# Shaping a minibinder against RlpA

How can a small helical protein grip a surface that mixes aromatic rings, opposing charges and exposed loop backbone? Rings suit nonpolar neighbours, while polar groups need new partners when a binder displaces their water. That was the problem posed by this site on RlpA, an endolytic peptidoglycan transglycosylase from Pseudomonadota.

Target sequence: MRIYFLLAAFIFLGACSTQSSSPKLGSSGQASWYGAYHHGKKTASGERFNQNALTAAHRTLAFGTRVKVTNTLNNKSVTVRINDRGPYSKGRVIDLSRAAASKIDMIQNGVVPVRLQVLR

Starting 82-residue minibinder: MEELAEAIYQFDRTGPTERLREVAEEVLRRTPLSERERRLIEQLIRAIREYERQGGEDEAIYDRINHLVGRLTVVIDERFAQ

This is the structural model for those sequences.
């Protein structure tokens, strides 16, 4: 019985459609990071970017939302707070602060596949 | 290299590749570069030109552009962190 997986897969995301058959599209895609050049510059939220804080850019999540980001190459995770908008390049789902990227060992890769889990 | 860092940031925020190519070409002409930097910038320019030749719709080439941008992010961060 796979009822546990169905219940854990964001049951309410599809409130406009039936829940009967669609596998959940994961919050998955590519992540990159930004750092020293952008440090001190204003983000879309109006907060100054701090490359040493655990923050990220996301297209649509409300500022202040906490997101667990898992690097699927090594299964390391970091929780970030959304304070910026973008990325809008195709395939990219999140851009991390340098500190957050370091926590999941993605600095040298530049771009890695990730899964996202929105937290409270 | 400041111009390239800004062009990469704008590419991330908007997606279009034309301005990124133009800035990368100017940097290649005007900036003293390490061999690693030159190679990555040249690869980026080639990938964007091929993307343009294919009508700006080839997802595999766009993905390669994304990965090259990611590697350039590392090199640029090292340059500004020093």
């Amino acid at each position: 019985m796979r009822i546990y997986f169905l219940l854990a897969a964001f049951i309410f995301l599809g409130a406009c459609s039936t829940q009967s058959s669609s596998p959940k599209l994961g919050s998955s895609g590519q992540a990159s990071w930004y750092g020293a050049y952008h440090h001190g510059k204003k983000t879309a939220s109006g907060e100054r970017f701090n490359q040493n804080a655990l923050t990220a850019a996301h297209r649509t999540l409300a500022f202040g939302t906490r997101v667990k980001v898992t690097n699927t190459l090594n299964n390391k995770s970091v929780t970030v707070r959304i304070n910026d908008r973008g990325p809008y390049s195709k395939g990219r789902v999140i851009d991390l602060s340098r500190a957050a990227a370091s926590k999941i060992d993605m600095i040298q890769n530049g771009v890695v596949p990730v899964r996202l889990q929105v937290l409270r | 290299m400041e111009e390239l860092a800004e062009a990469i940031y704008q590419f991330d925020r908007t997606g279009p590749t034309e301005r990124l190519r133009e800035v990368a070409e100017e940097v290649l002409r005007r900036t003293p570069l390490s061999e690693r930097e030159r190679r990555l910038i040249e690869q980026l320019i080639r990938a964007i030109r091929e993307y343009e030749r294919q009508g700006g719709e080839d997802e595999a080439i766009y993905d390669r552009i994304n990965h090259l941008v990611g590697r350039l992010t590392v090199v640029i961060d090292e340059r500004f962190a020093q």

All structures and binding effects here were inferred by computation, not observed in experiments. A script made each set of substitutions on the current lead, meaning the best binder so far.

## 1. Positions 12, 13 and 54

The design with D to S at position 12, R to M at 13 and Q to L at 54 was predicted to roughly preserve affinity. On binder helix 1, S12 removed a negative charge near target D95 and traded a salt bridge to target R92 for a hydrogen bond. M13 rested against target G86 but gave up a salt bridge to target D84. Position 54 had no lasting contact. Gains and losses may have cancelled, and the starting design stayed.

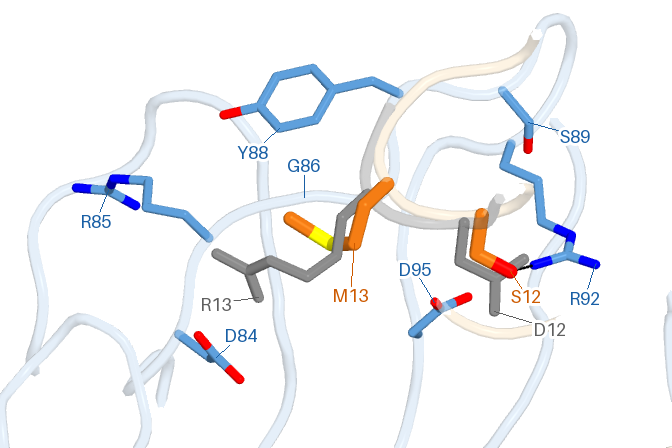
D to S at 12 and R to M at 13 near target D84, R92 and D95, with old side chains gray, new ones orange and target residues blue. Dashes in these pictures mark polar contacts in a single prediction; a bond that most other predictions lack is treated as absent in the text.

## 2. Positions 12, 14, 70 and 77

Carrying D to Y at position 12, T to V at 14, G to M at 70 and D to W at 77, the binder was predicted to be far weaker and was discarded. It could not be placed reliably, so its contacts were unknown. Binder D77 had touched target W33, hydrogen-bonded to the A36 backbone and paired with R98. Tryptophan cannot supply that salt bridge, though any of the substitutions could have contributed.

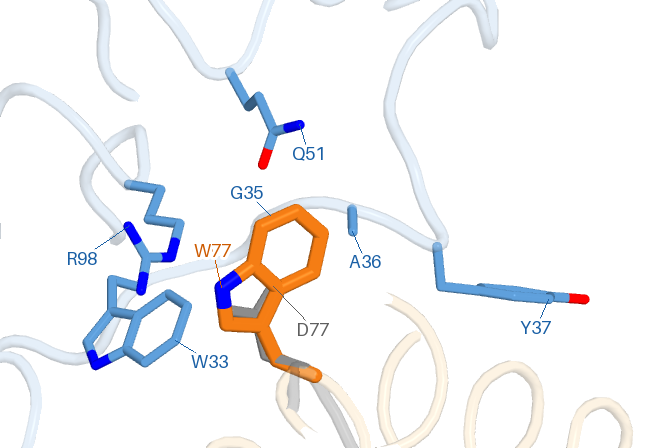
D to W at 77, overlaid on the earlier design's pose, near target W33, A36 and R98.

## 3. Positions 12, 16 and 34

Changing D to S at position 12, P to K at 16 and S to T at 34 left the modelled binder holding more tightly. S12 kept the backbone hydrogen bond to target Y88 and bonded to target D95, plausibly turning repulsion into attraction despite the lost salt bridge. Binder N66 also gained a hydrogen bond to target S89. Loop positions 16 and 34 had no lasting contacts but could have helped indirectly. This became the current lead.

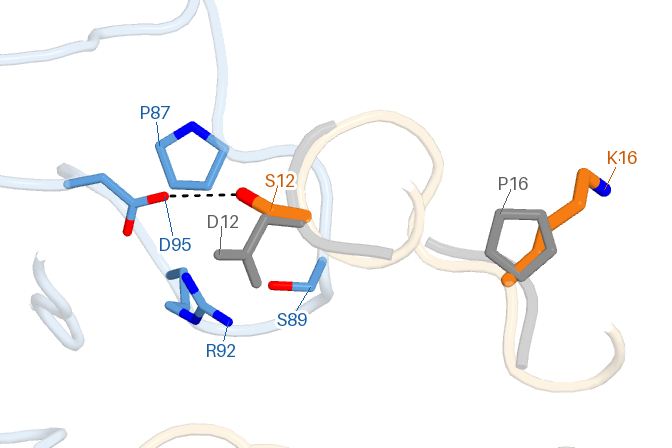
D to S at 12 and P to K at 16, with target S89, R92 and D95.

## 4. Positions 2, 62, 73 and 81

For E to Y at position 2, Y to Q at 62, T to G at 73 and A to L at 81, the computed change in binding was a decrease. Y2 only grazed target Y37, Q62 kept target K90 but lost S89, and G73 no longer reached target W33. L81 added little. Thinner packing may explain the loss, along with glycine's tendency to loosen helices. Nothing was carried forward.

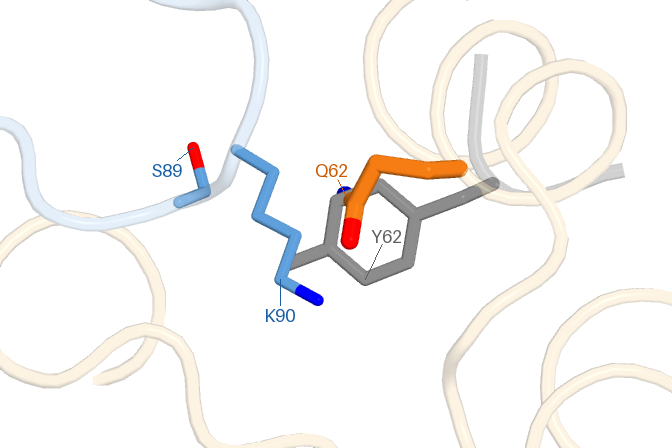
Y to Q at 62 beside target S89 and K90.

## 5. Positions 5 and 77

The design with A to L at position 5 and D to E at 77 was predicted to lower affinity and was dropped. L5 still lay against target Y37. E77 reached the backbone of target A36 and Y37 but lost the R98 salt bridge, while binder T73 lost its contact with target W33. Glutamate kept the charge, but its extra carbon may have misplaced it.

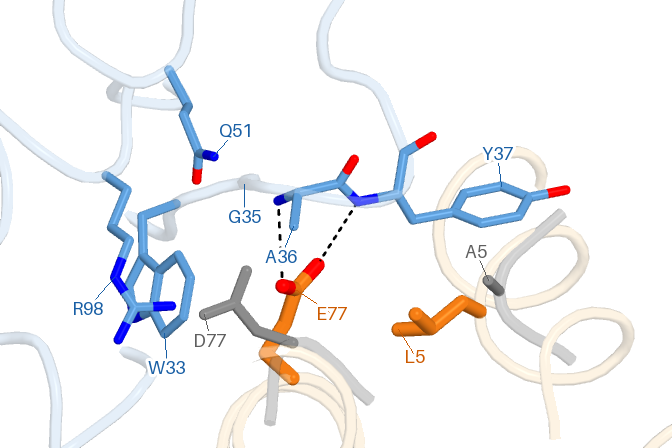
D to E at 77 and A to L at 5 near target W33, A36, Y37 and R98.

## 6. Positions 9, 14 and 69

With Y to A at position 9, T to N at 14 and V to L at 69, the binder was expected to be weaker than the current lead, which stayed. Binder Y9 had leaned on target H38, which alanine scarcely reached, a plausible cause of the loss. N14 gave up a faint touch on target Y88, and position 69 had no lasting contact either way.

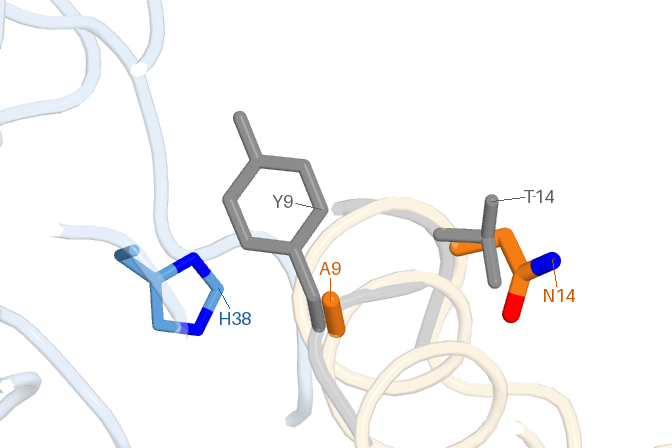
Y to A at 9 and T to N at 14, with target H38.

## 7. Positions 9, 41, 63 and 77

Changing Y to L at position 9, I to V at 41 and D to S at both 63 and 77 left predicted binding far looser. L9 still met target H38, S63 still bonded to target Q30, and V41 stayed off the interface. S77 kept target W33 but lost the bonds to A36 and R98, making it the likeliest cause. The design was set aside.

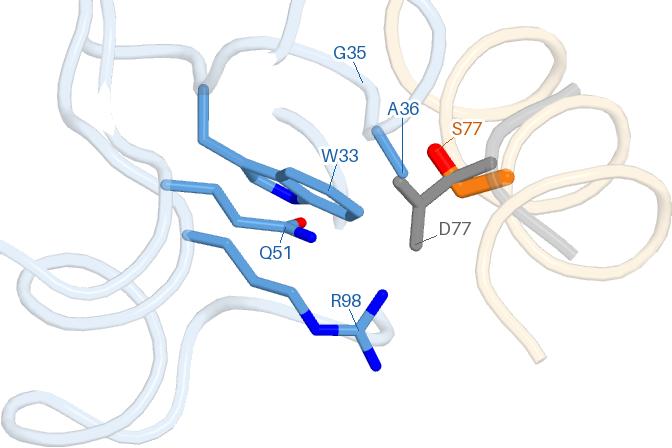
D to S at 77 near target W33, A36 and R98.

## 8. Positions 66 and 81

For N to Y at position 66 and A to T at 81, the calculated effect was a large drop in binding, so neither was kept. N66 had hydrogen-bonded to target S89 and the K90 backbone, whereas tyrosine lay against target R92 and V111. Binder F11 and D63 also lost their contacts, suggesting that the ring disturbed the surrounding fit. Position 81 still only brushed target A36.

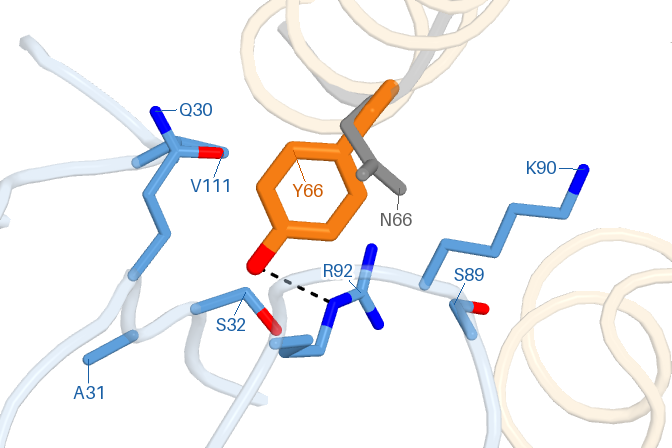
N to Y at 66 among target S89, K90, R92 and V111.

## 9. Positions 11, 12, 69 and 80

The design with F to E at position 11, S to A at 12, V to E at 69 and F to A at 80 was predicted to lower affinity sharply and was rejected. Removing the phenylalanines stripped packing from target S89, A36 and Y37, and A12 lost the bond to target D95. New salt bridges, from binder E69 to target R92 and binder E6 to target K41, apparently could not compensate.

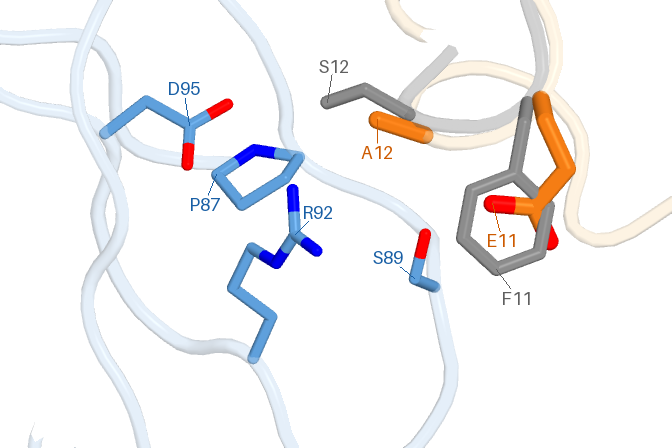
S to A at 12 and F to E at 11 near target S89, R92 and D95.

## 10. Positions 5, 74 and 81

Carrying A to G at position 5, V to I at 74 and A to T at 81, the binder was modelled as about equal to the current lead, which stayed. The larger I74 reached target I107 and G110 as well as Q108, but binder positions 2 and 5 lost their hold on target Y37. With other contacts gained by binder Y9 and I76, the changes may have balanced.

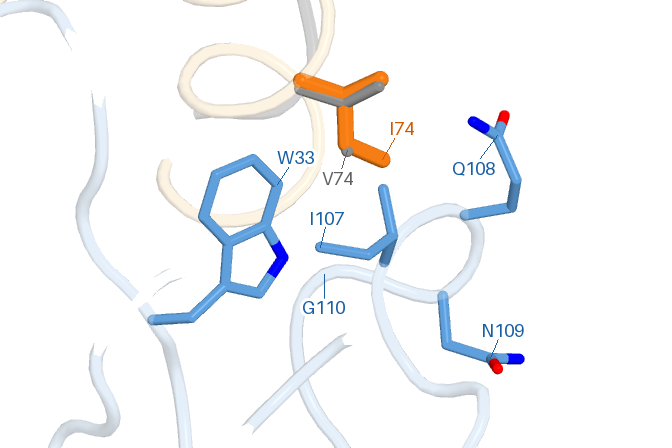
V to I at 74 beside target I107, Q108 and G110.

## 11. Positions 13 and 75

Changing R to M at position 13 and V to L at 75 left the binder with a tighter predicted grip. In the current lead, R13 had only skimmed target R85 and Y88. Methionine settled against Y88, a good match of flexible nonpolar chain and aromatic residue. Unlike in design 1, it had no salt bridge to sacrifice, which may explain the different result. Binder E6 gained a hydrogen bond to target Y37, while L75 had no lasting contact. Both substitutions were carried forward.

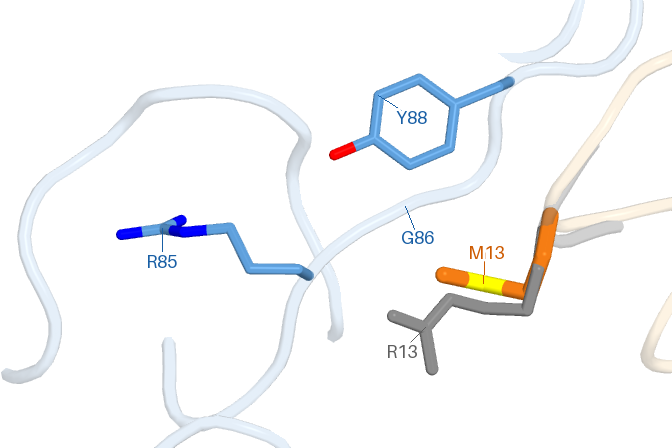
R to M at 13 near target R85, G86 and Y88.

## 12. Positions 9, 41, 42 and 71

For Y to H at position 9, I to V at 41, E to R at 42 and R to Q at 71, the computed change in binding was an increase. H9 kept a ring against target H38 and added a hydrogen bond to it. Where arginine had hardly reached target N109, Q71 bonded to the backbone of Q108 and N109. These bonds plausibly helped, although neither was isolated, and positions 41 and 42 stayed off the interface. This became the current lead.

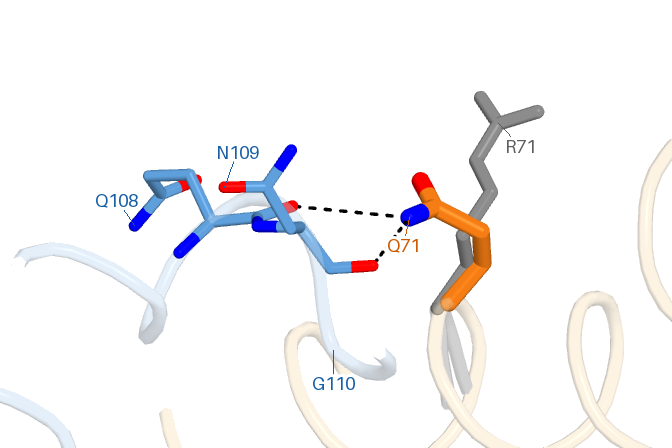
R to Q at 71 beside target Q108, N109 and G110.

## 13. Positions 9 and 63

The design with H to L at position 9 and D to S at 63 was predicted to reduce affinity and was not kept. Leucine still touched target H38, but its side chain cannot hydrogen-bond. S63 retained the bond to target Q30, pointing to position 9, though losing the charge at 63 could also have mattered.

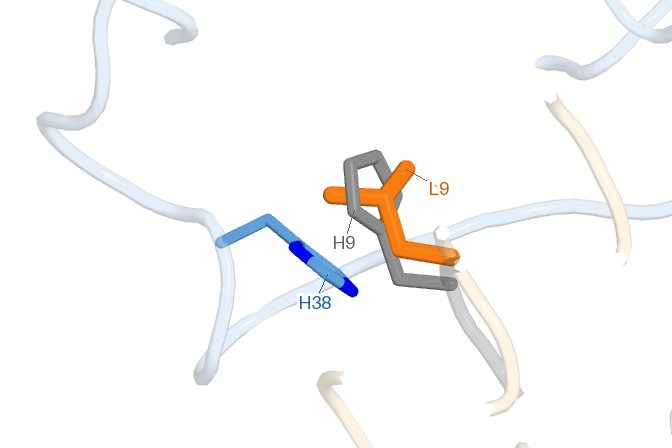
H to L at 9 beside target H38.

## 14. Positions 5 and 81

With A to L at position 5 and A to Y at 81, the binder was expected to be far weaker and was discarded. L5 remained against target Y37, and Y81 made fuller contact with target A36 than alanine had. These contacts did not explain the drop.

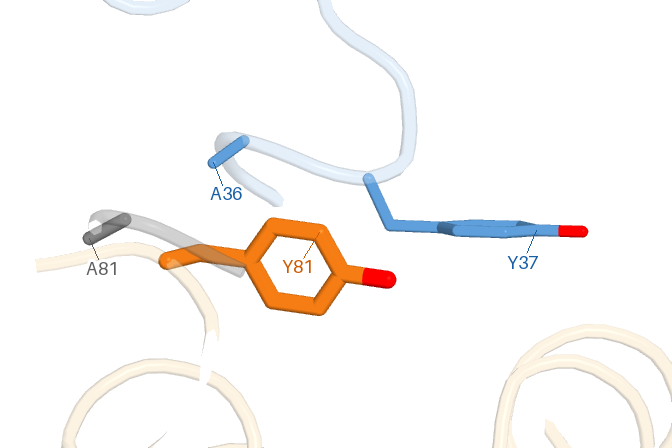
A to Y at 81 near target A36 and Y37.

## 15. Positions 66 and 70

Changing N to Q at position 66 and G to S at 70 left the modelled binder holding far less tightly. Q66 kept the bond to the target's K90 backbone but lost S89 and R92. S70 bonded to the target's N109 backbone and pressed against G110 and V111, while binder F11, S12 and Y51 lost interactions. Extra bulk may have nudged the surfaces apart. The current lead stood.

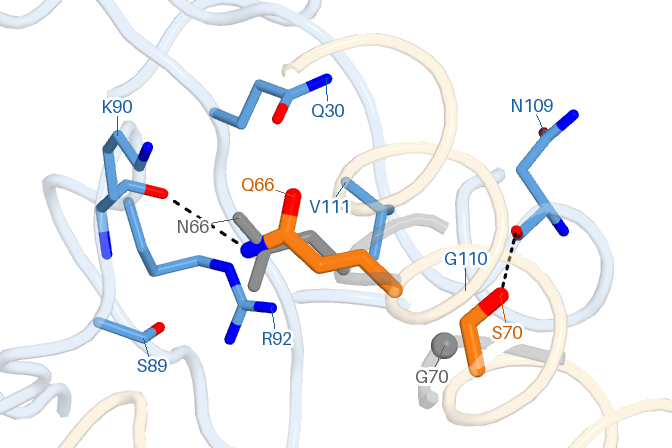
N to Q at 66 and G to S at 70 among target S89, K90, R92, N109 and V111.

## 16. Positions 9, 54 and 80

For H to F at position 9, Q to L at 54 and F to L at 80, the calculated effect was a decline in binding, so none was retained. F9 touched target H38 without the hydrogen bond, and L80 kept target Y37 but lost A36. Binder S12 and N66 also lost contacts, while position 54 remained uninvolved. Any of these losses could have contributed.

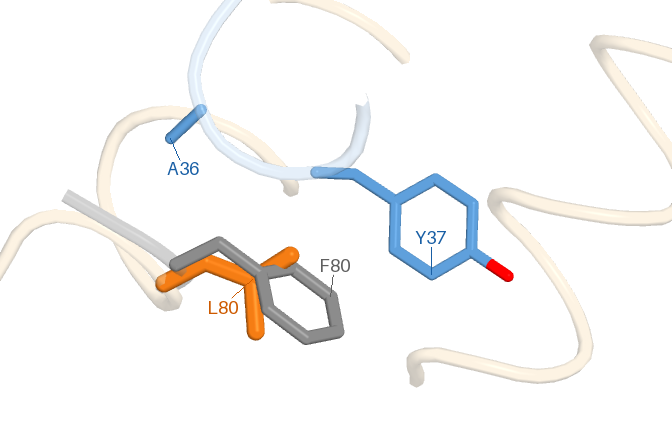
F to L at 80 beside target A36 and Y37.

## What the predictions favor

Design 12 was the overall best, with a confidently modelled interface and far better predicted binding than the start. It combined the substitutions from designs 3, 11 and 12.

Final sequence: MEELAEAIHQFSMTGKTERLREVAEEVLRRTPLTERERRLVRQLIRAIREYERQGGEDEAIYDRINHLVGQLTVLIDERFAQ

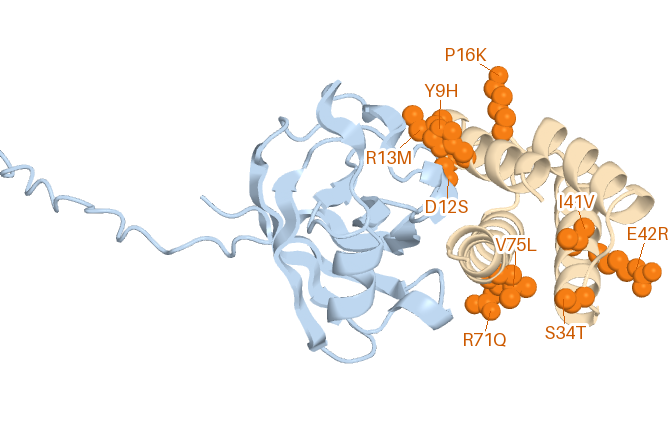
The final complex, with the target pale blue, the binder pale orange and side chains that differ from the start as orange spheres.

Binder helices 1 and 4 carried most of the interface. Because substitutions came in groups, individual preferences remained inferences. On helix 1, the predictions favored a hydrogen-bonding ring at 9 for target H38, a small neutral hydroxyl at 12 near target R92 and D95, and methionine at 13 against target Y88.

On helix 4, they favored polar groups with a matching reach: asparagine at 66 for target S89 and K90, glutamine at 71 for the backbone of target Q108 and N109, and aspartate at 77 for target A36 and R98. Aromatic residues at 11, 62 and 80 supplied packing, supported by threonine at 73 and valine or isoleucine at 74.

The predictions argued against trimming those rings, removing hydrogen bonding at 9, adding bulk at 5, 66, 70 or (beyond threonine) 81, and replacing aspartate at 77, even with a longer side chain of the same charge.